Designing a minibinder for a DUF1425 domain-containing protein

The target is a DUF1425 domain-containing protein from Chromobacteriaceae, or possibly one domain of it: MNMRHIRRCLLLAALAAAPLCHADGLESKLEMLGKMDNIKVESARVVKRNDFLNVQAELSNSATKQQMLFYRFKWLDGSGMQTGAEETWKQLQLQGLERKSIQTVAPTPQAADFRLELQSPDNSVNLFR

The starting binder has 75 residues: DDDSKYDVYAYVNPYEDKDGVKKYLFIILIVKKGGSINNADDIIIIPYSNPDLSEEEVIRRFRRFVRRLKRLLRR

In silico complex, binder last:
């Protein structure tokens, strides 16, 4: 029966797309400002608790030297518009080969999605020492 | 001479956005004297774009801005 095989193929394609969409979906939420050599967002977990989004992201440094990283979250409402005040940048130190988690809670219950902005000055021109 | 309570570290990160447009990320760290650059007291990151200016001119303008900021912090 071709109908059962078609449904199985659609389910398998959805499952294969789900890991790729999970990876592609995560990358669509990342806004890496400038070069981000050796820094990766390995995963992000999103859960809604008490009407607020809770986000945990795992970051990694594949270089052997430590790197300084700046990050902040942008929160989006159900229509894709920014909601809440613009967050200040947060600083994070990643040791060589380190994995570290960052965690935050959306500032308003209207937040339905997010973007994670990332920057590392290790690829920057230092103007003043 | 320097009675400021802060040190200022400044960086420029040239990059291309997703549309291929040349942009600059200005990064300024403000650190209380005695503190660590790895735990700055303020972090200012400003995206900037001006297609009419060379990279050299952009950097020159940012350097002037940082000098003005340093003067303000002496108060």
């Amino acid at each position: 029966m071709n109908m059962r095989h078609i449904r199985r193929c659609l389910l398998l394609a959805a499952l294969a797309a789900a890991p790729l969409c999970h990876a592609d979906g995560l990358e669509s939420k990342l806004e890496m400002l400038g070069k981000m050599d050796n820094i990766k967002v390995e995963s992000a977990r999103v859960v809604k608790r008490n009407d607020f989004l809770n986000v945990q992201a795992e970051l990694s440094n594949s270089a052997t030297k430590q790197q300084m990283l700046f990050y902040r979250f942008k929160w989006l409402d159900g229509s894709g518009m920014q909601t809440g005040a613009e967050e200040t940048w947060k600083q994070l130190q990643l040791q060589g080969l380190e994995r570290k988690s960052i965690q935050t809670v959306a500032p308003t219950p209207q937040a339905a999605d997010f973007r994670l902005e990332l920057q590392s000055p290790d690829n920057s021109v230092n103007l003043f020492r | 001479d320097d009675d400021s309570k802060y040190d200022v570290y400044a960086y420029v990160n040239p990059y291309e956005d997703k549309d291929g447009v040349k942009k600059y990320l200005f990064i300024i760290l403000i650190v209380k004297k005695g503190g660590s650059i790895n735990n700055a007291d303020d972090i200012i990151i400003i995206p900037y774009s001006n297609p009419d200016l060379s990279e050299e001119e952009v950097i020159r303008r940012f350097r002037r801005f940082v000098r003005r900021l340093k003067r303000l912090l002496r108060r």

The binder's first strand pairs with the target's backbone at V125 and L127, and its helix rests against L127 and F128. Its second and third strands cover target residues L33, Q119, F70 and W89, while a loop hydrogen-bonds to Q91. Throughout, names like these denote target residues; binder residues go by position.

Every structure and binding outcome here is computed rather than measured. Each candidate is made from, and compared with, the incumbent, the best design so far.

We begin with Y to K at position 11, beside S124, V125 and N126; A to G at 40, bonded to Q91; and I to V at 43, against F70, W89 and Q91. True or false: predicted binding falls short of the incumbent's? True, and no reliable pose emerges. Lost packing or a floppier loop may be responsible.

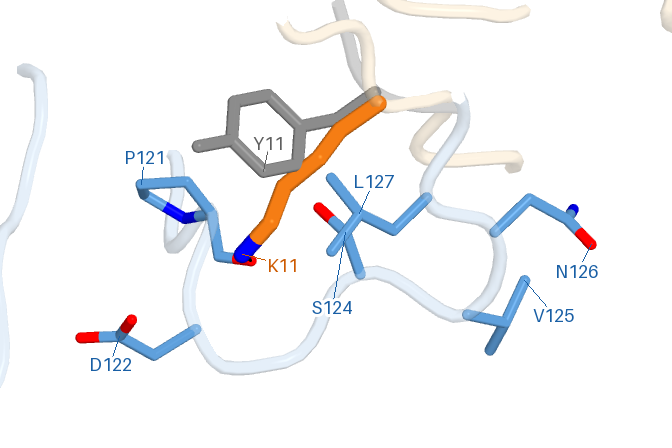
Y to K at position 11 near S124, V125 and N126, with the old side chain gray, the new orange and target residues blue. Only one of the repeated predictions is pictured each time, with dashes for its possible hydrogen bonds; only those that persist from model to model count as bonds in the text.

Next come V to R at position 12, which pairs with V125 and touches L127, and I to F at 45, over F70 and W89. Would binding be unaffected? No, it is predicted to drop. The binder's placement becomes uncertain, perhaps because these larger side chains fit poorly.

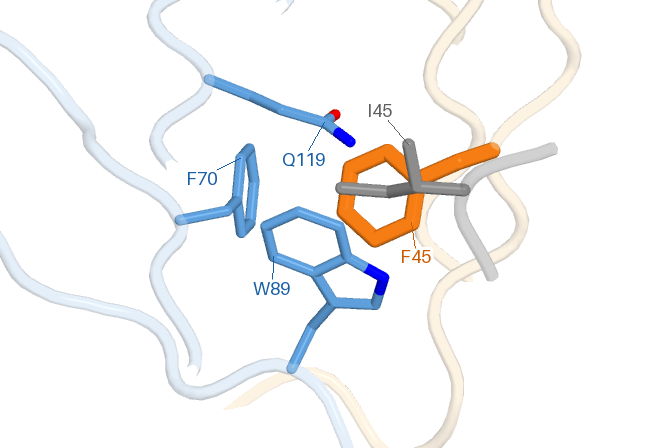
I to F at position 45, with F70, W89 and Q119.

Take I to A at position 45, over F70 and W89, with two helix mutations: F to W at 62, against L127, and K to R at 70, grazing F128. Does this favor or disfavor binding? The prediction disfavors it and settles on no clear pose. Alanine may leave the target's aromatic patch poorly covered.

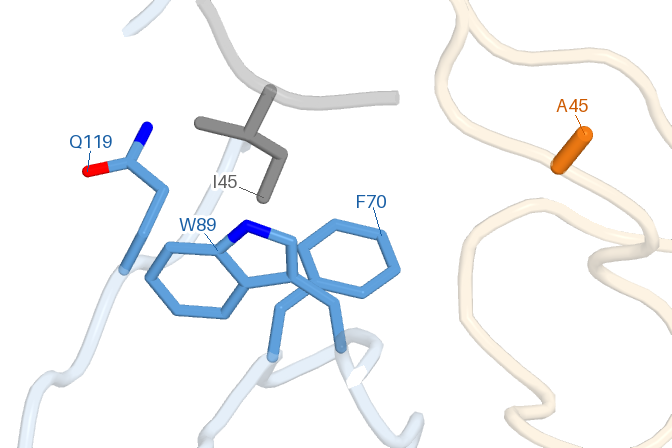
I to A at position 45, overlaid on the earlier pose beside F70 and W89.

Now try Y to F at position 11, beside S124, V125 and N126; N to D at 13, against S124; and F to L at 26, a second-strand position without steady target contact. Tighter or looser? Far tighter in the prediction, making this the incumbent. The aspartate touches G34, hydrogen-bonds to K35's backbone and forms a salt bridge with its side chain, while the backbone at position 14 also bonds to K35. Phenylalanine keeps V125 and N126, and leucine brushes L127. Charge pairing plausibly helps, though no mutation is tested alone.

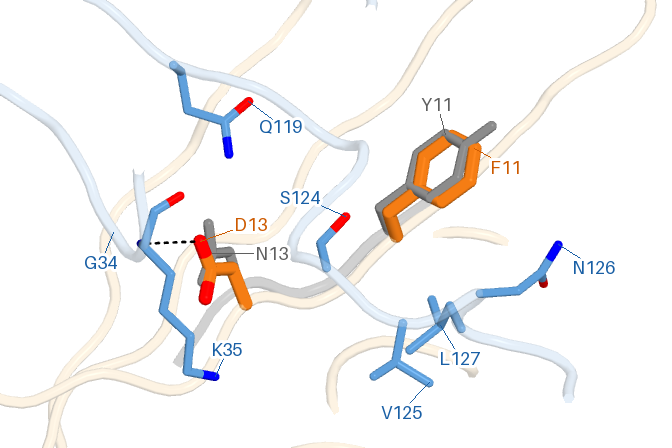
N to D at position 13 and Y to F at 11, with K35, S124 and V125.

What would you anticipate from A to G at position 10, paired with L127; N to D at 38, bonded to Q91; and I to F at 43, against F70, W89 and Q91? A steep predicted decline, without a dependable pose. Glycine may loosen the strand, or phenylalanine crowd its neighbors.

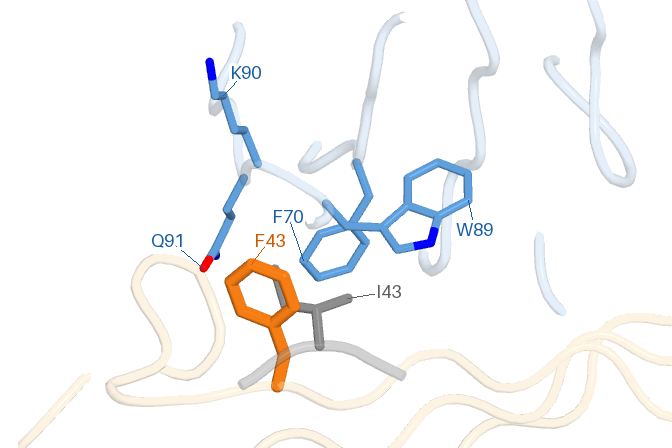
I to F at position 43, with F70, W89 and Q91.

Consider D to N at position 13, K35's partner, with I to V at 43 and I to L at 45, both over F70 and W89. True or false: modelled binding no longer matches the incumbent's? True, by a wide margin. Asparagine keeps the bond to K35's backbone but cannot form the salt bridge, valine loses Q91, and leucine loses F70. Charge, shape or both may matter.

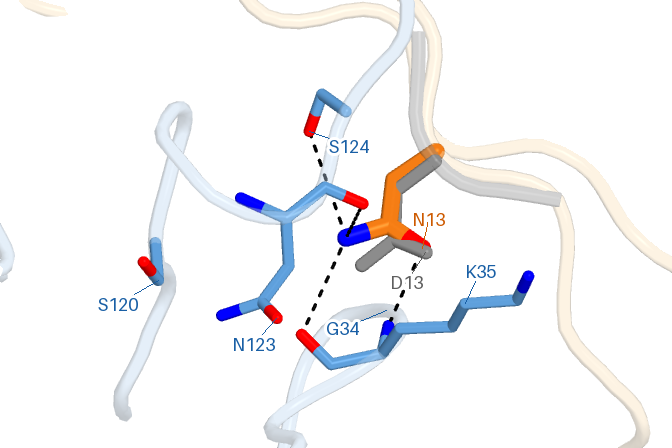
D to N at position 13 near K35 and S124, with the old binder overlaid on the new pose.

Suppose we make F to Y at position 11, against V125 and N126, and L to A at 25, on the second strand against L33 and Q119. Is binding left unchanged? No, it is predicted to rise, and this becomes the incumbent. Tyrosine adds P121, while alanine only skims its old neighbors. Position 13 now bonds to Q119 and position 15 reaches L33, suggesting that the smaller side chain makes room for them.

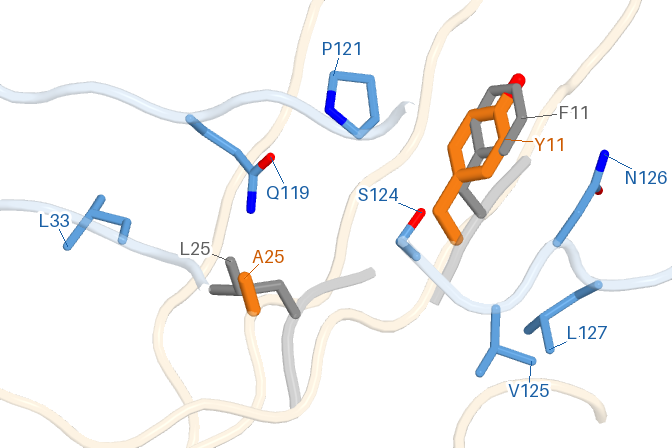
F to Y at position 11 and L to A at 25, with L33, Q119 and P121.

Along the first strand, take Y to R at position 11, against P121, V125 and N126; P to G at 14, bonded to K35; and Y to N at 15, across L33, G34 and K35. Favorable or unfavorable? Unfavorable for predicted binding. Arginine hydrogen-bonds to P121 and S124, and glycine retains the backbone bond, but asparagine touches only G34. The new bonds may not repay the lost aromatic packing and rigidity.

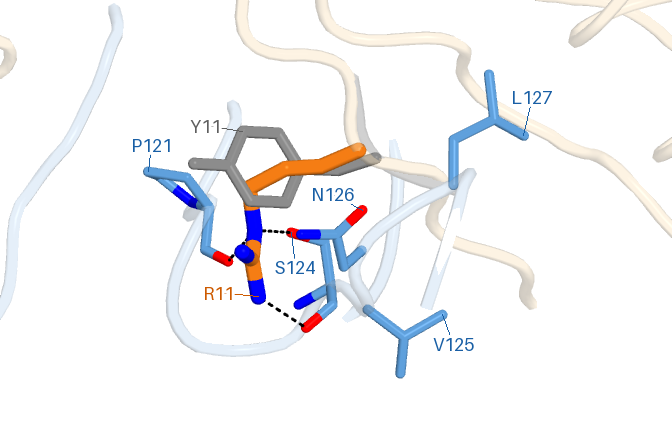
Y to R at position 11, with P121, S124 and V125.

Another candidate has N to S at position 38, bonded to Q91 and Q93; N to L at 39, grazing Q91; and F to Y at 62, against L127. Tighter or looser? Much looser, as computed, with no trustworthy placement. Serine may be too short for Q93, or tyrosine's hydroxyl unwelcome beside nonpolar L127.

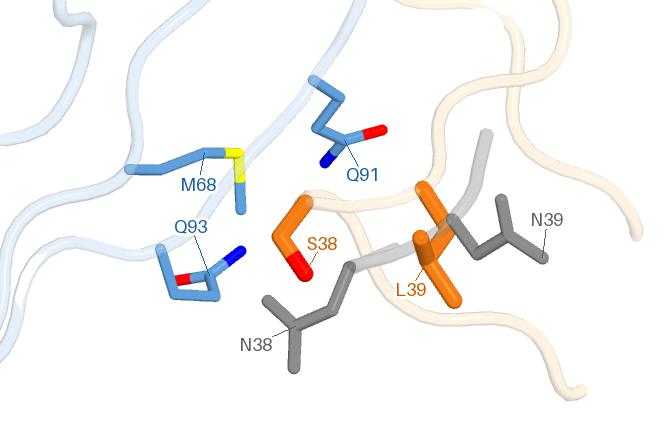
N to S at position 38 and N to L at 39, overlaid on the earlier pose near Q91 and Q93.

What do you expect from Y to V at position 9, brushing R129; P to M at 14, bonded to K35; and R to K at 63, against L127 and F128? A large decline in predicted binding. Methionine loses the K35 bond, and lysine keeps only F128. The salt bridge and position 10's pairing with L127 also disappear, suggesting that the first strand shifts.

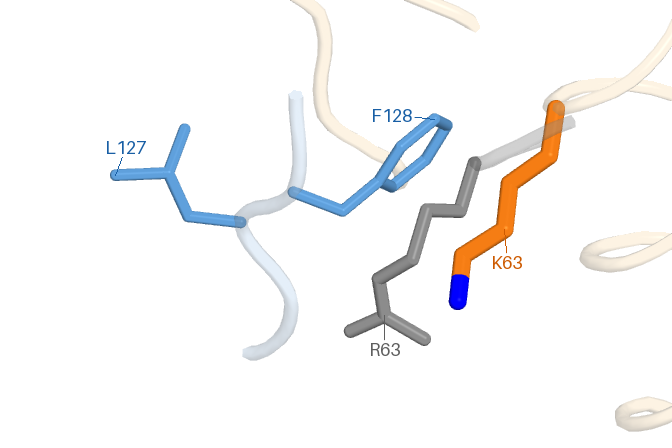
R to K at position 63, with L127 and F128.

Now make A to L at position 25, skimming L33 and Q119, and N to A at 39, grazing Q91. True or false: predicted binding falls below the incumbent's? True, far below. Leucine regains L33 and Q119, while position 15 loses L33 and K35. That fits competition for space, although the loop mutation could contribute.

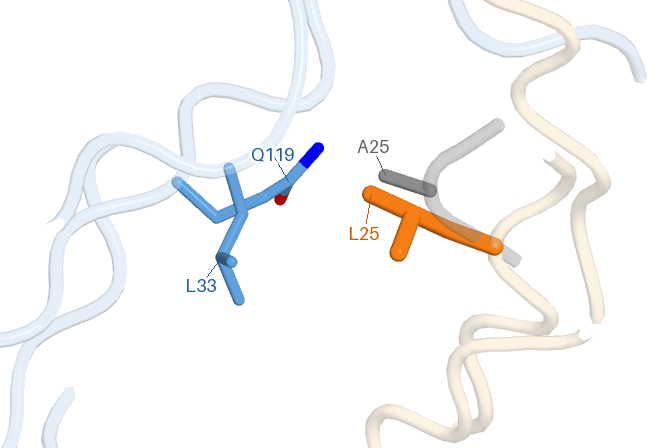
A to L at position 25, with L33 and Q119.

Would N to K at position 39, grazing Q91, and I to D at 43, against F70, W89 and Q91, leave binding unaffected? No, it is predicted to drop sharply. Aspartate retains only F70, and the first strand's contacts rearrange. A charged group probably suits this aromatic surface poorly, since burial strips away its water.

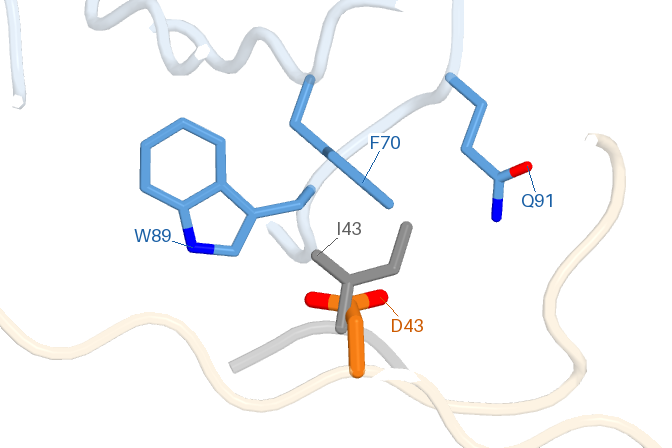
I to D at position 43, with F70, W89 and Q91.

Consider V to A at position 12, paired with V125 and touching L127, and D to E at 13, bonded to K35 and Q119. Does this help or hinder? It hinders modelled binding. Alanine keeps the backbone pairing but loses L127, and glutamate loses the salt bridge despite its charge. Side-chain length may matter at either position.

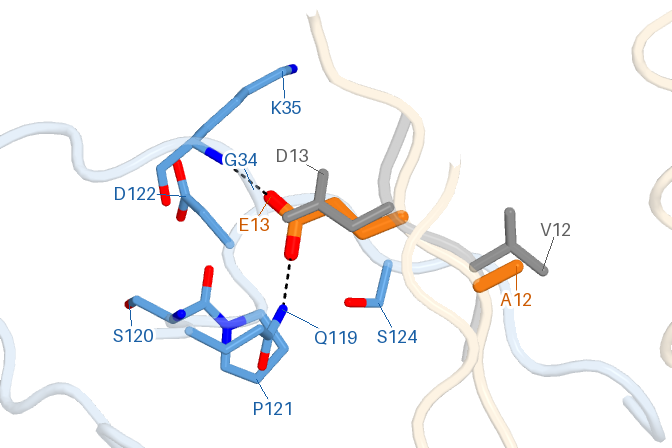
D to E at position 13 and V to A at 12, with K35, Q119 and S124.

Try Y to L at position 15, across L33, G34 and K35, with two helix mutations: I to Y at 59, brushing V125 and L127, and R to L at 67, against F128. Tighter or looser? Far looser, by prediction. Both helix positions keep their contacts, but position 15 holds only L33, and positions 13 and 14 lose their bonds to K35. The ring at 15 may brace that arrangement.

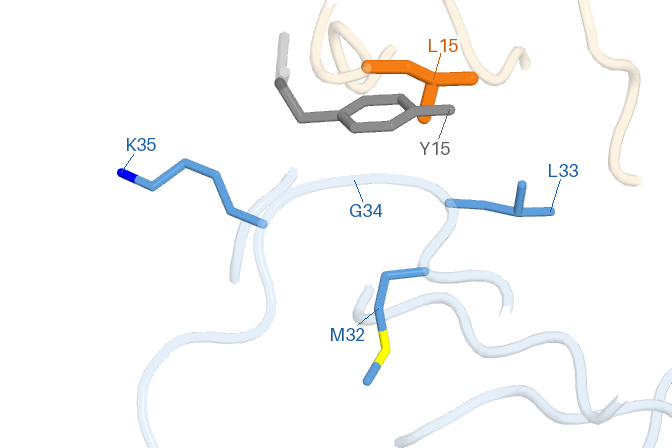
Y to L at position 15, with L33, G34 and K35.

In the loops, take K to E at position 18, bonded to L30's backbone; I to P at 37, whose backbone bonds to Q91; and N to T at 39, grazing Q91. What would you anticipate? A large predicted decline. Positions 18 and 37 lose steady contact, and 38 releases Q93. Missing hydrogen-bond donors may explain this, since neither glutamate's side chain nor proline's backbone offers one.

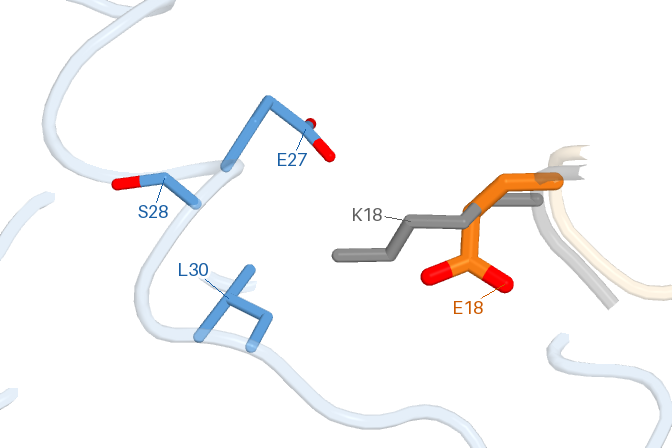
K to E at position 18, with E27, S28 and L30.

Take I to M at position 27, on the second strand against Q119; N to D at 39, grazing Q91; and I to L at 45, over F70, W89 and Q119. True or false: this candidate is predicted to bind less well? True, much less. Methionine adds F70 and P121, and aspartate's backbone bonds to Q91, but leucine loses F70 and the first strand sheds contacts with L127 and K35. The local gains may come at the expense of overall fit.

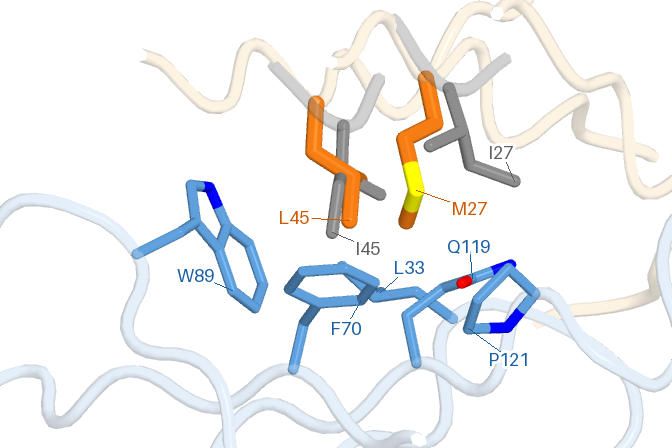
I to L at position 45 and I to M at 27, with F70, W89 and Q119.

The best design is therefore the seventh candidate, predicted to bind far better than the start. It carries N to D at position 13, L to A at 25 and F to L at 26, with tyrosine restored at 11: DDDSKYDVYAYVDPYEDKDGVKKYALIILIVKKGGSINNADDIIIIPYSNPDLSEEEVIRRFRRFVRRLKRLLRR

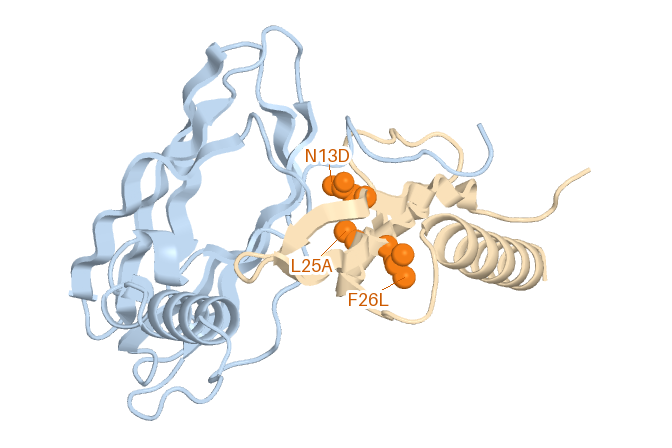
The final complex, with the target pale blue, the binder pale orange and side chains that differ from the start as orange spheres.

What, then, does this target want? Mutations come in groups here, so individual preferences remain inferences. The predictions favor a strand paired with L127 and V125 through positions 10 and 12, an aromatic ring at 11 and valine at 12. Around K35, they favor aspartate at 13, proline at 14 and tyrosine at 15, with a small residue at 25 leaving room. They also favor isoleucines at 43 and 45 over F70 and W89, phenylalanine at 62 against L127, lysine at 18, and a loop with asparagines at 38 and 39 beside Q91 and Q93. They argue against charge or extra bulk on the aromatic patch, glycine in the first strand and proline at 37, and against assuming that a similar side chain is a safe substitute.